# Substitutions in an antibody Fv against an AlpA family phage regulatory protein

Our target was an AlpA family phage regulatory protein from bacteria, and the sequence used may represent just one domain. The site spanned helices, strands and loops, and it was rich in arginine and lysine.

Target sequence: MAQRKPSFPEFGFVRLPQILACIPICESAWWEGCRTGRYPKPVKLGPRTTAWRVEDIRELIERLGNGEANVR

Starting antibody Fv: VH: QVQLVQSGAEVKKPGASVKVSCKASGYTFTDYDMNWVRQAPRQGLEWMGMIIPEPGITRYAQKFKDRVTMTRDTSTSTVYMELSSLRSEDTAVYYCARMISDEDDDEPSGYWGQGTLVTVSS VL: DIVMTQTPLSLSVTPGQPASISCRSSESLVDDKDDQDLYWYLHKPGQPPQLLIYLASNRFSGVPDRFSGSGSGTDFTLKISRVEAEDVGVYYCMQALEFPLTFGGGTKVEIK

All the structures and binding effects I describe were predicted by computer, and none was measured. A script chose the substitutions, making each variant from the running best. I label binder residues HC for the heavy chain or LC for the light chain, and unlabelled residues belong to the target. Numbering is sequential along each chain.

At the start, LC Asp31 and LC Asp37 formed salt bridges with the target's Arg48, while HC Ile100, LC Phe99 and LC Leu101 gathered around Pro47. An acidic stretch of CDR-H3 faced Arg15, and HC Asp33 paired with Lys44.

## HC p.Ser101Asn, LC p.Asp31Glu and LC p.Leu101Phe

The variant combining HC p.Ser101Asn, LC p.Asp31Glu and LC p.Leu101Phe was predicted to be a far weaker binder than the starting design, which remained the running best. HC Ser101 had made a backbone hydrogen bond to Arg48, LC Asp31 had paired with that arginine, and LC Leu101 had rested on Pro47. All three replacements were larger and may have crowded this loop, but the variant could not be placed reliably on the target, and no single change could be blamed.

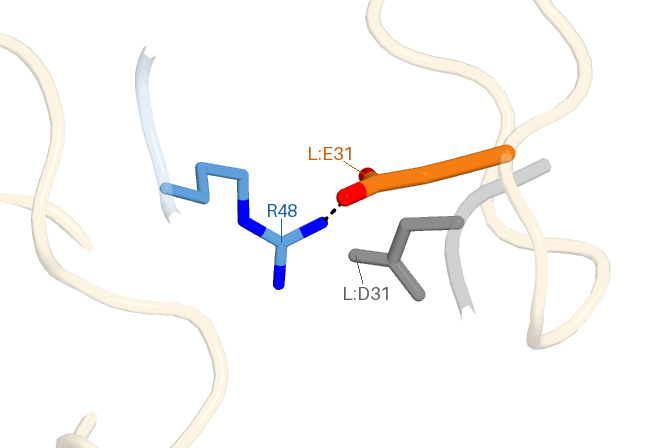
LC p.Asp31Glu beside Arg48, with the old side chain in gray, the new one in orange and the target residue in blue. Each close-up shows one of several predicted models, with close polar atoms joined by dashes; the description keeps to bonds found in a majority of the models.

## HC p.Asp31Arg

Against the target, HC p.Asp31Arg made for a better predicted binder. The aspartate in CDR-H1 had held no lasting contact, whereas arginine formed a salt bridge with Glu27 and lay against Trp31. Elsewhere, HC Glu103 gained a hydrogen bond to Thr49. A long, positive side chain plausibly suited this acidic and aromatic patch of helix. The substitution was carried forward.

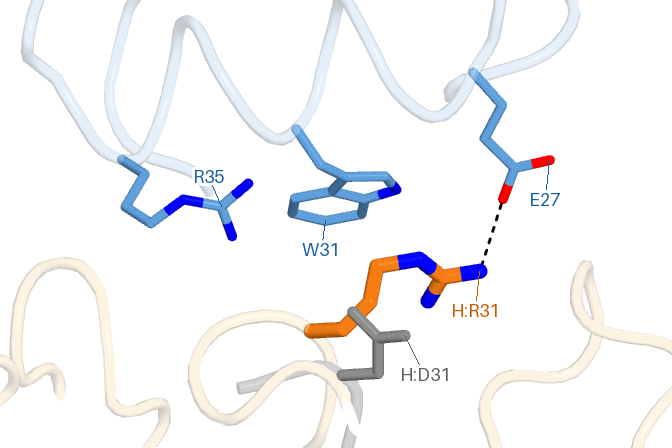
HC p.Asp31Arg with the target's Glu27, Trp31 and Arg35.

## HC p.Glu103Lys and LC p.Phe99Trp

When HC p.Glu103Lys and LC p.Phe99Trp were assessed together, the variant was computed to bind more strongly than the running best, and both were kept. In CDR-L3, tryptophan retained phenylalanine's contacts with Lys44, Gly46 and Pro47 and also reached Leu45. In CDR-H3, lysine preserved the backbone hydrogen bond and packing with Arg48, and the hydrogen bond to Thr49, but replaced a salt bridge to Arg15 with an encounter between positive charges. HC Arg59 also lost its hydrogen bond to the Lys44 backbone. The broader ring may have outweighed these costs, although neither substitution was tried alone.

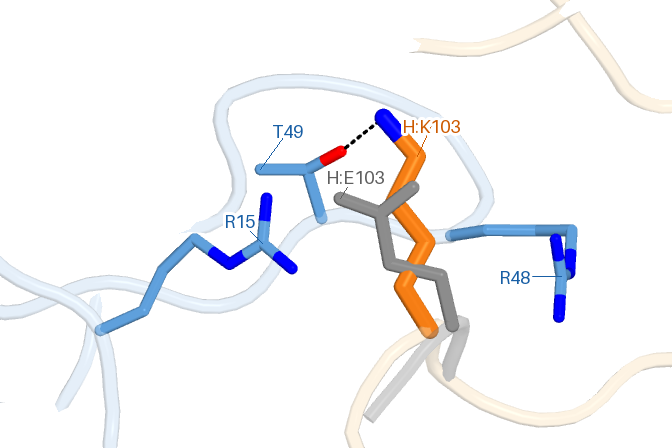
HC p.Glu103Lys with the target's Arg15, Arg48 and Thr49.

## HC p.Asp102His, HC p.Asp104Trp and LC p.Leu101Ile

The form carrying HC p.Asp102His, HC p.Asp104Trp and LC p.Leu101Ile performed far worse than the running best in the predictions and was dropped. HC Asp102 had hydrogen bonded to Thr50, HC Asp104 had paired with Arg15 and touched Pro17, and LC Leu101 had met Pro47. No dependable complex emerged to show new contacts. Trading two small acids for rings on a basic surface was a plausible cause, though the isoleucine could have contributed.

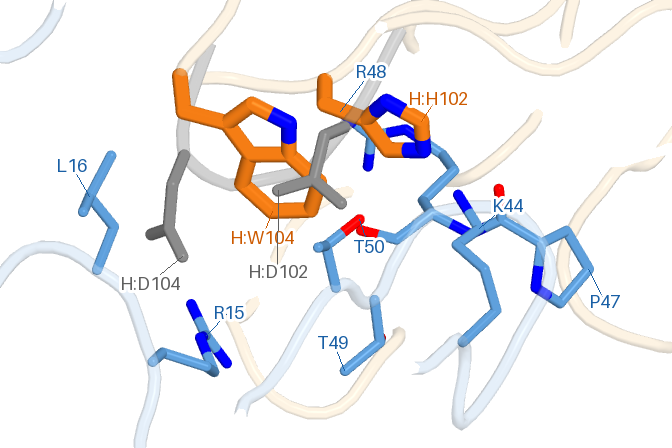
HC p.Asp102His and HC p.Asp104Trp, laid onto the earlier design's pose, near target residues including Arg15, Lys44, Arg48 and Thr50.

## HC p.Asp102Glu

With HC p.Asp102Glu, the complex was expected to form less readily, so aspartate stayed. Glutamate kept the hydrogen bonds to Thr50 and its backbone, and even added packing against Arg48. The contacts therefore did not explain the decline. Perhaps the longer side chain paid a price in strain or lost flexibility to reach the same partner.

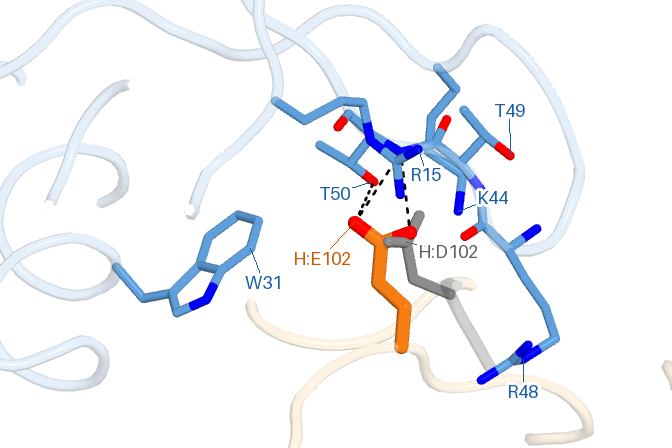
HC p.Asp102Glu among target residues including Lys44, Arg48, Thr49 and Thr50.

## LC p.Trp99Val

For LC p.Trp99Val, predicted affinity showed a steep decline from the running best. Tryptophan had covered the stretch from Lys44 to Pro47, and with valine the binder's position on the target became uncertain. A short, branched side chain probably could not span that surface, however hydrophobic it was. Tryptophan was retained.

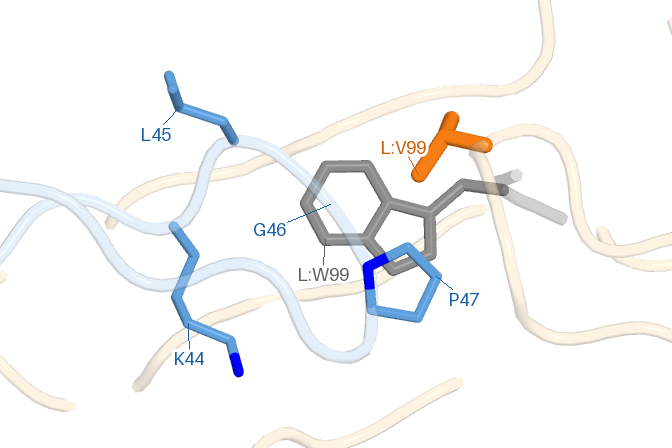
LC p.Trp99Val with the target's Lys44, Leu45, Gly46 and Pro47.

## HC p.Arg31Met, HC p.Ser101Trp and LC p.Trp99Gly

As a variant of the running best, the combination of HC p.Arg31Met, HC p.Ser101Trp and LC p.Trp99Gly was a much weaker predicted binder and was discarded. The old residues had engaged Trp31, Arg48 and the stretch from Lys44 to Pro47, respectively, and there was no trustworthy model of the new contacts. Given the valine result, removing the LC Trp99 side chain might have been enough, so we learned little about the heavy chain changes.

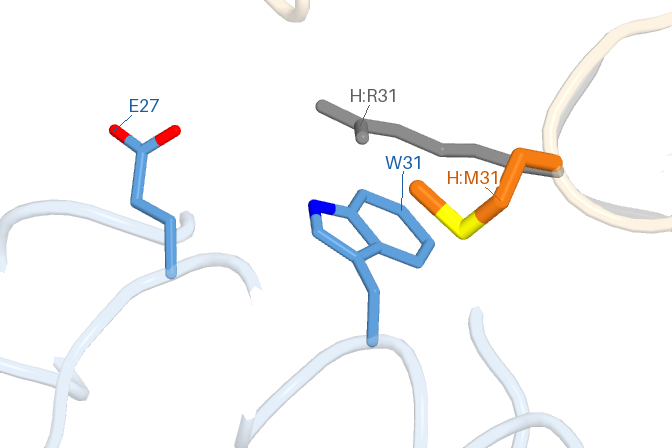
HC p.Arg31Met, laid onto the earlier design's pose, beside the target's Glu27 and Trp31.

## HC p.Glu54Met, HC p.Ile57Trp and LC p.Lys33Asp

Together, HC p.Glu54Met, HC p.Ile57Trp and LC p.Lys33Asp made for a better binder in the modelling, and all three entered the running best. In CDR-H2, glutamate had leaned only on Lys41, while methionine reached Cys34, Arg35 and Pro42 as well. The new tryptophan lay against Lys44, where isoleucine had found no regular partner.

In CDR-L1, aspartate turned a like-charge approach to Arg15 into a salt bridge. Neighbouring LC Asp32 lost its own bridge to that arginine, and HC Lys103 gained packing against it. Both wider packing and better charge matching could have helped, but their contributions were not separated.

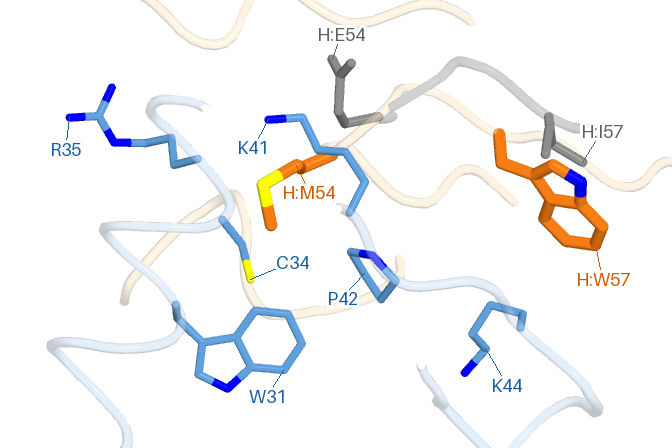
HC p.Glu54Met and HC p.Ile57Trp with the target's Trp31, Cys34, Arg35, Lys41, Pro42 and Lys44.

## LC p.Trp99Leu

The LC p.Trp99Leu variant was computed to bind less strongly than the running best and was not kept. Leucine held on to Pro47 but gave up Lys44, Leu45 and Gly46. HC Trp57 also lost contact with Lys44, and LC Ala96 with Arg48. This suggested that the large ring both covered the target and steadied nearby parts of the interface, a job that leucine did partly and valine poorly.

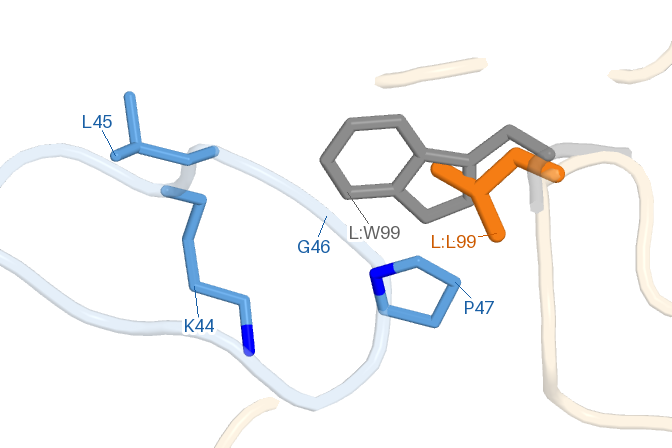
LC p.Trp99Leu beside the target's stretch from Lys44 to Pro47.

## HC p.Pro108Ile

The HC p.Pro108Ile form was predicted to perform about on a par with the running best, which stayed in place. Neither residue at this CDR-H3 position engaged the target consistently. Elsewhere, the bridge from HC Arg31 to Glu27 and the contact from HC Met54 to Lys41 disappeared at no evident cost.

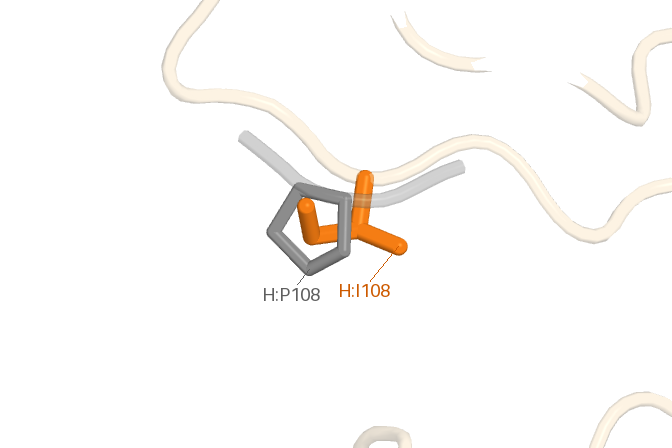
HC p.Pro108Ile, with no target residue near enough to be drawn.

## HC p.Pro55Asp

Once the binder underwent HC p.Pro55Asp, its complex was expected to form more readily, and this became the running best. Proline in CDR-H2 had only grazed Lys41 and Pro42, whereas aspartate settled against Lys41. A negative charge near that lysine, or a less constrained loop, may have helped, although no new salt bridge appeared. The gain came despite the loss of the bridge from HC Arg31 to Glu27.

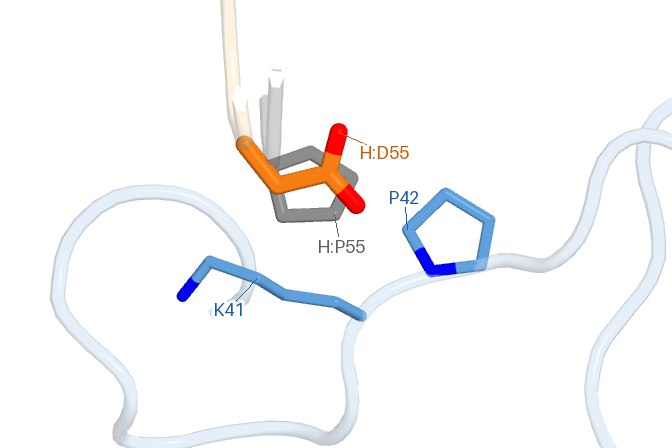
HC p.Pro55Asp with the target's Lys41 and Pro42.

## HC p.Ser101Glu

Predicted affinity for HC p.Ser101Glu showed no real departure from the running best, and serine stayed. Glutamate preserved the backbone hydrogen bond to Arg48 and added a salt bridge to it. That arginine already had acidic partners in the light chain, so another may have offered little beyond the cost of shedding its water.

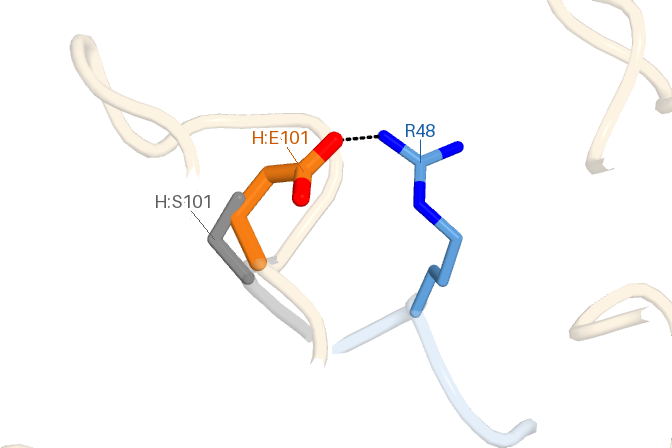
HC p.Ser101Glu beside the target's Arg48.

## HC p.Met54Tyr

As a variant of the running best, HC p.Met54Tyr was a weaker predicted binder and was set aside. Methionine had fitted against Trp31, Cys34, Arg35 and Lys41. Tyrosine gained Pro42 and a hydrogen bond to the Cys34 backbone, but it lost Trp31, and HC Thr30 came away from Arg35. A flexible side chain seemed to suit this spot better than a rigid ring.

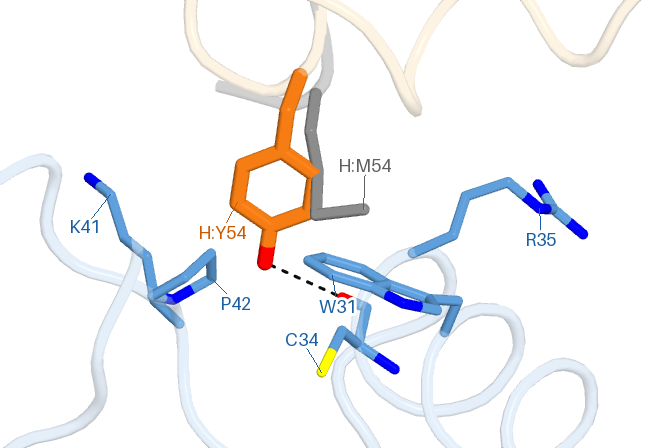
HC p.Met54Tyr with the target's Trp31, Cys34, Arg35, Lys41 and Pro42.

## HC p.Ile100Ala

Against the target, HC p.Ile100Ala made for an essentially unchanged binder in the predictions and was not adopted. Isoleucine in CDR-H3 had rested on Pro47, while alanine touched Arg48 instead, and HC Asp55 lost contact with Lys41. Bulk here appeared dispensable, perhaps because the light chain also covered Pro47.

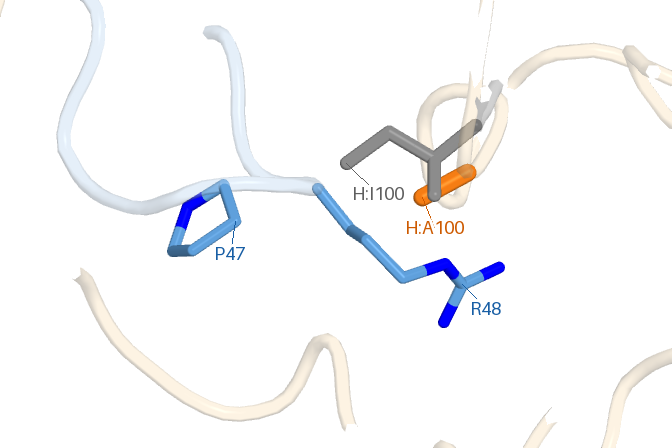
HC p.Ile100Ala with the target's Pro47 and Arg48.

## LC p.Asp33Tyr

When LC p.Asp33Tyr was assessed, it was computed to bind about as strongly as the running best, so aspartate remained. Tyrosine gave up the salt bridge and merely brushed Arg15. HC Lys103 lost its packing against Arg15 and HC Asp55 against Lys41, while HC Arg31 regained its bridge to Glu27. These shifts may have cancelled out, or the LC Asp33 bridge may have been worth little.

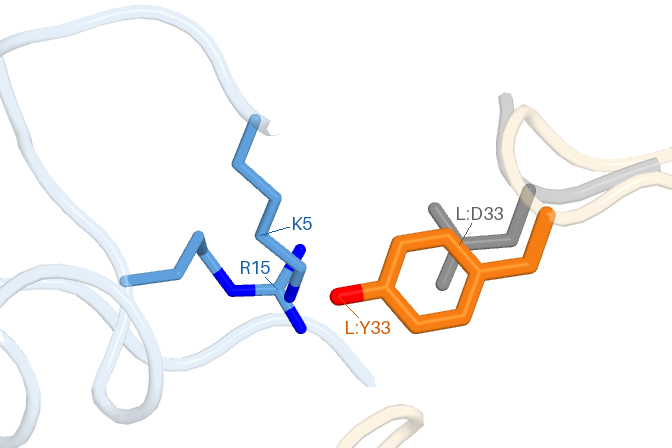
LC p.Asp33Tyr with the target's Lys5 and Arg15.

## LC p.Leu97Val and LC p.Glu98Val

The form with LC p.Leu97Val and LC p.Glu98Val performed roughly level with the running best in the modelling, and neither was kept. Both CDR-L3 positions only skimmed Pro47 before and after, which probably explained their tolerance. HC Asp55 again lost contact with Lys41 without a clear penalty.

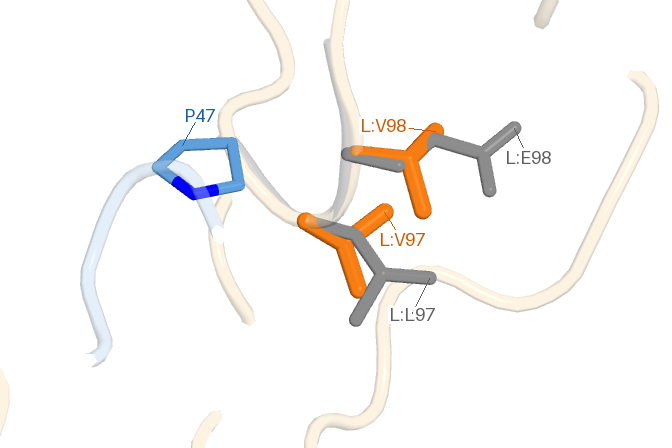
LC p.Leu97Val and LC p.Glu98Val near the target's Pro47.

## LC p.Glu98Asp

With LC p.Glu98Asp, the complex was expected to form about as readily, leaving the running best unchanged. The shorter acid kept both the charge and the marginal contact with Pro47, so the target presumably met much the same surface.

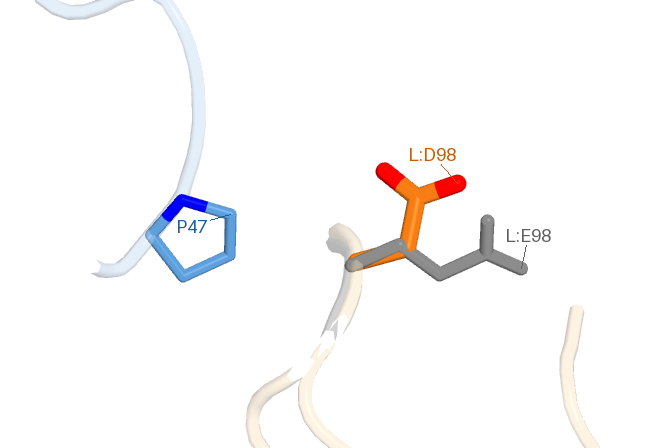
LC p.Glu98Asp near the target's Pro47.

## The substitutions carried forward

The overall best was the design reached with HC p.Pro55Asp. It also carried HC p.Asp31Arg, HC p.Glu54Met, HC p.Ile57Trp, HC p.Glu103Lys, LC p.Lys33Asp and LC p.Phe99Trp. It was predicted to bind far better than the start, and its interface was modelled with confidence.

Final sequence: VH: QVQLVQSGAEVKKPGASVKVSCKASGYTFTRYDMNWVRQAPRQGLEWMGMIIPMDGWTRYAQKFKDRVTMTRDTSTSTVYMELSSLRSEDTAVYYCARMISDKDDDEPSGYWGQGTLVTVSS VL: DIVMTQTPLSLSVTPGQPASISCRSSESLVDDDDDQDLYWYLHKPGQPPQLLIYLASNRFSGVPDRFSGSGSGTDFTLKISRVEAEDVGVYYCMQALEWPLTFGGGTKVEIK

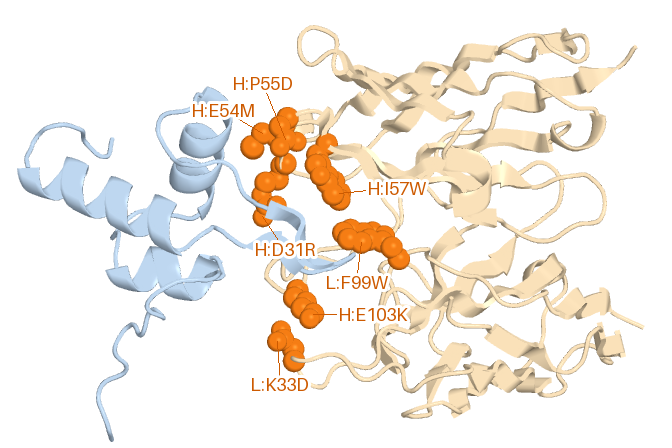
The whole final complex, with the target in pale blue, the binder in pale orange and the side chains that differ from the start as orange spheres.

So what did this target want from a binder? Most clearly, the predictions favored a broad aromatic side chain at LC 99, with tryptophan spanning Lys44 to Pro47. They also favored a short acid at HC 102 beside Thr50, flexible methionine at HC 54, aspartate at HC 55 near Lys41, and arginine at HC 31, whose contact with Trp31 was steadier than its bridge to Glu27.

Around these, the modelled interface met the basic residues with acids: LC Asp31 and LC Asp37 at Arg48, HC Asp33 and HC Asp102 at Lys44, and HC Asp104 and LC Asp33 at Arg15. Yet an extra salt bridge from HC 101 brought no predicted gain, and the one from LC 33 was replaceable. HC Trp57 and HC Lys103 arrived alongside other substitutions, so their individual worth stayed uncertain, while HC 100, HC 108, LC 97 and LC 98 tolerated the changes tried.

The predictions argued against shrinking LC Trp99, lengthening HC Asp102 or putting tyrosine at HC 54. More tentatively, since those changes came in groups, they argued against adding bulk around Pro47 and Arg48 or exchanging the CDR-H3 aspartates at the interface for rings.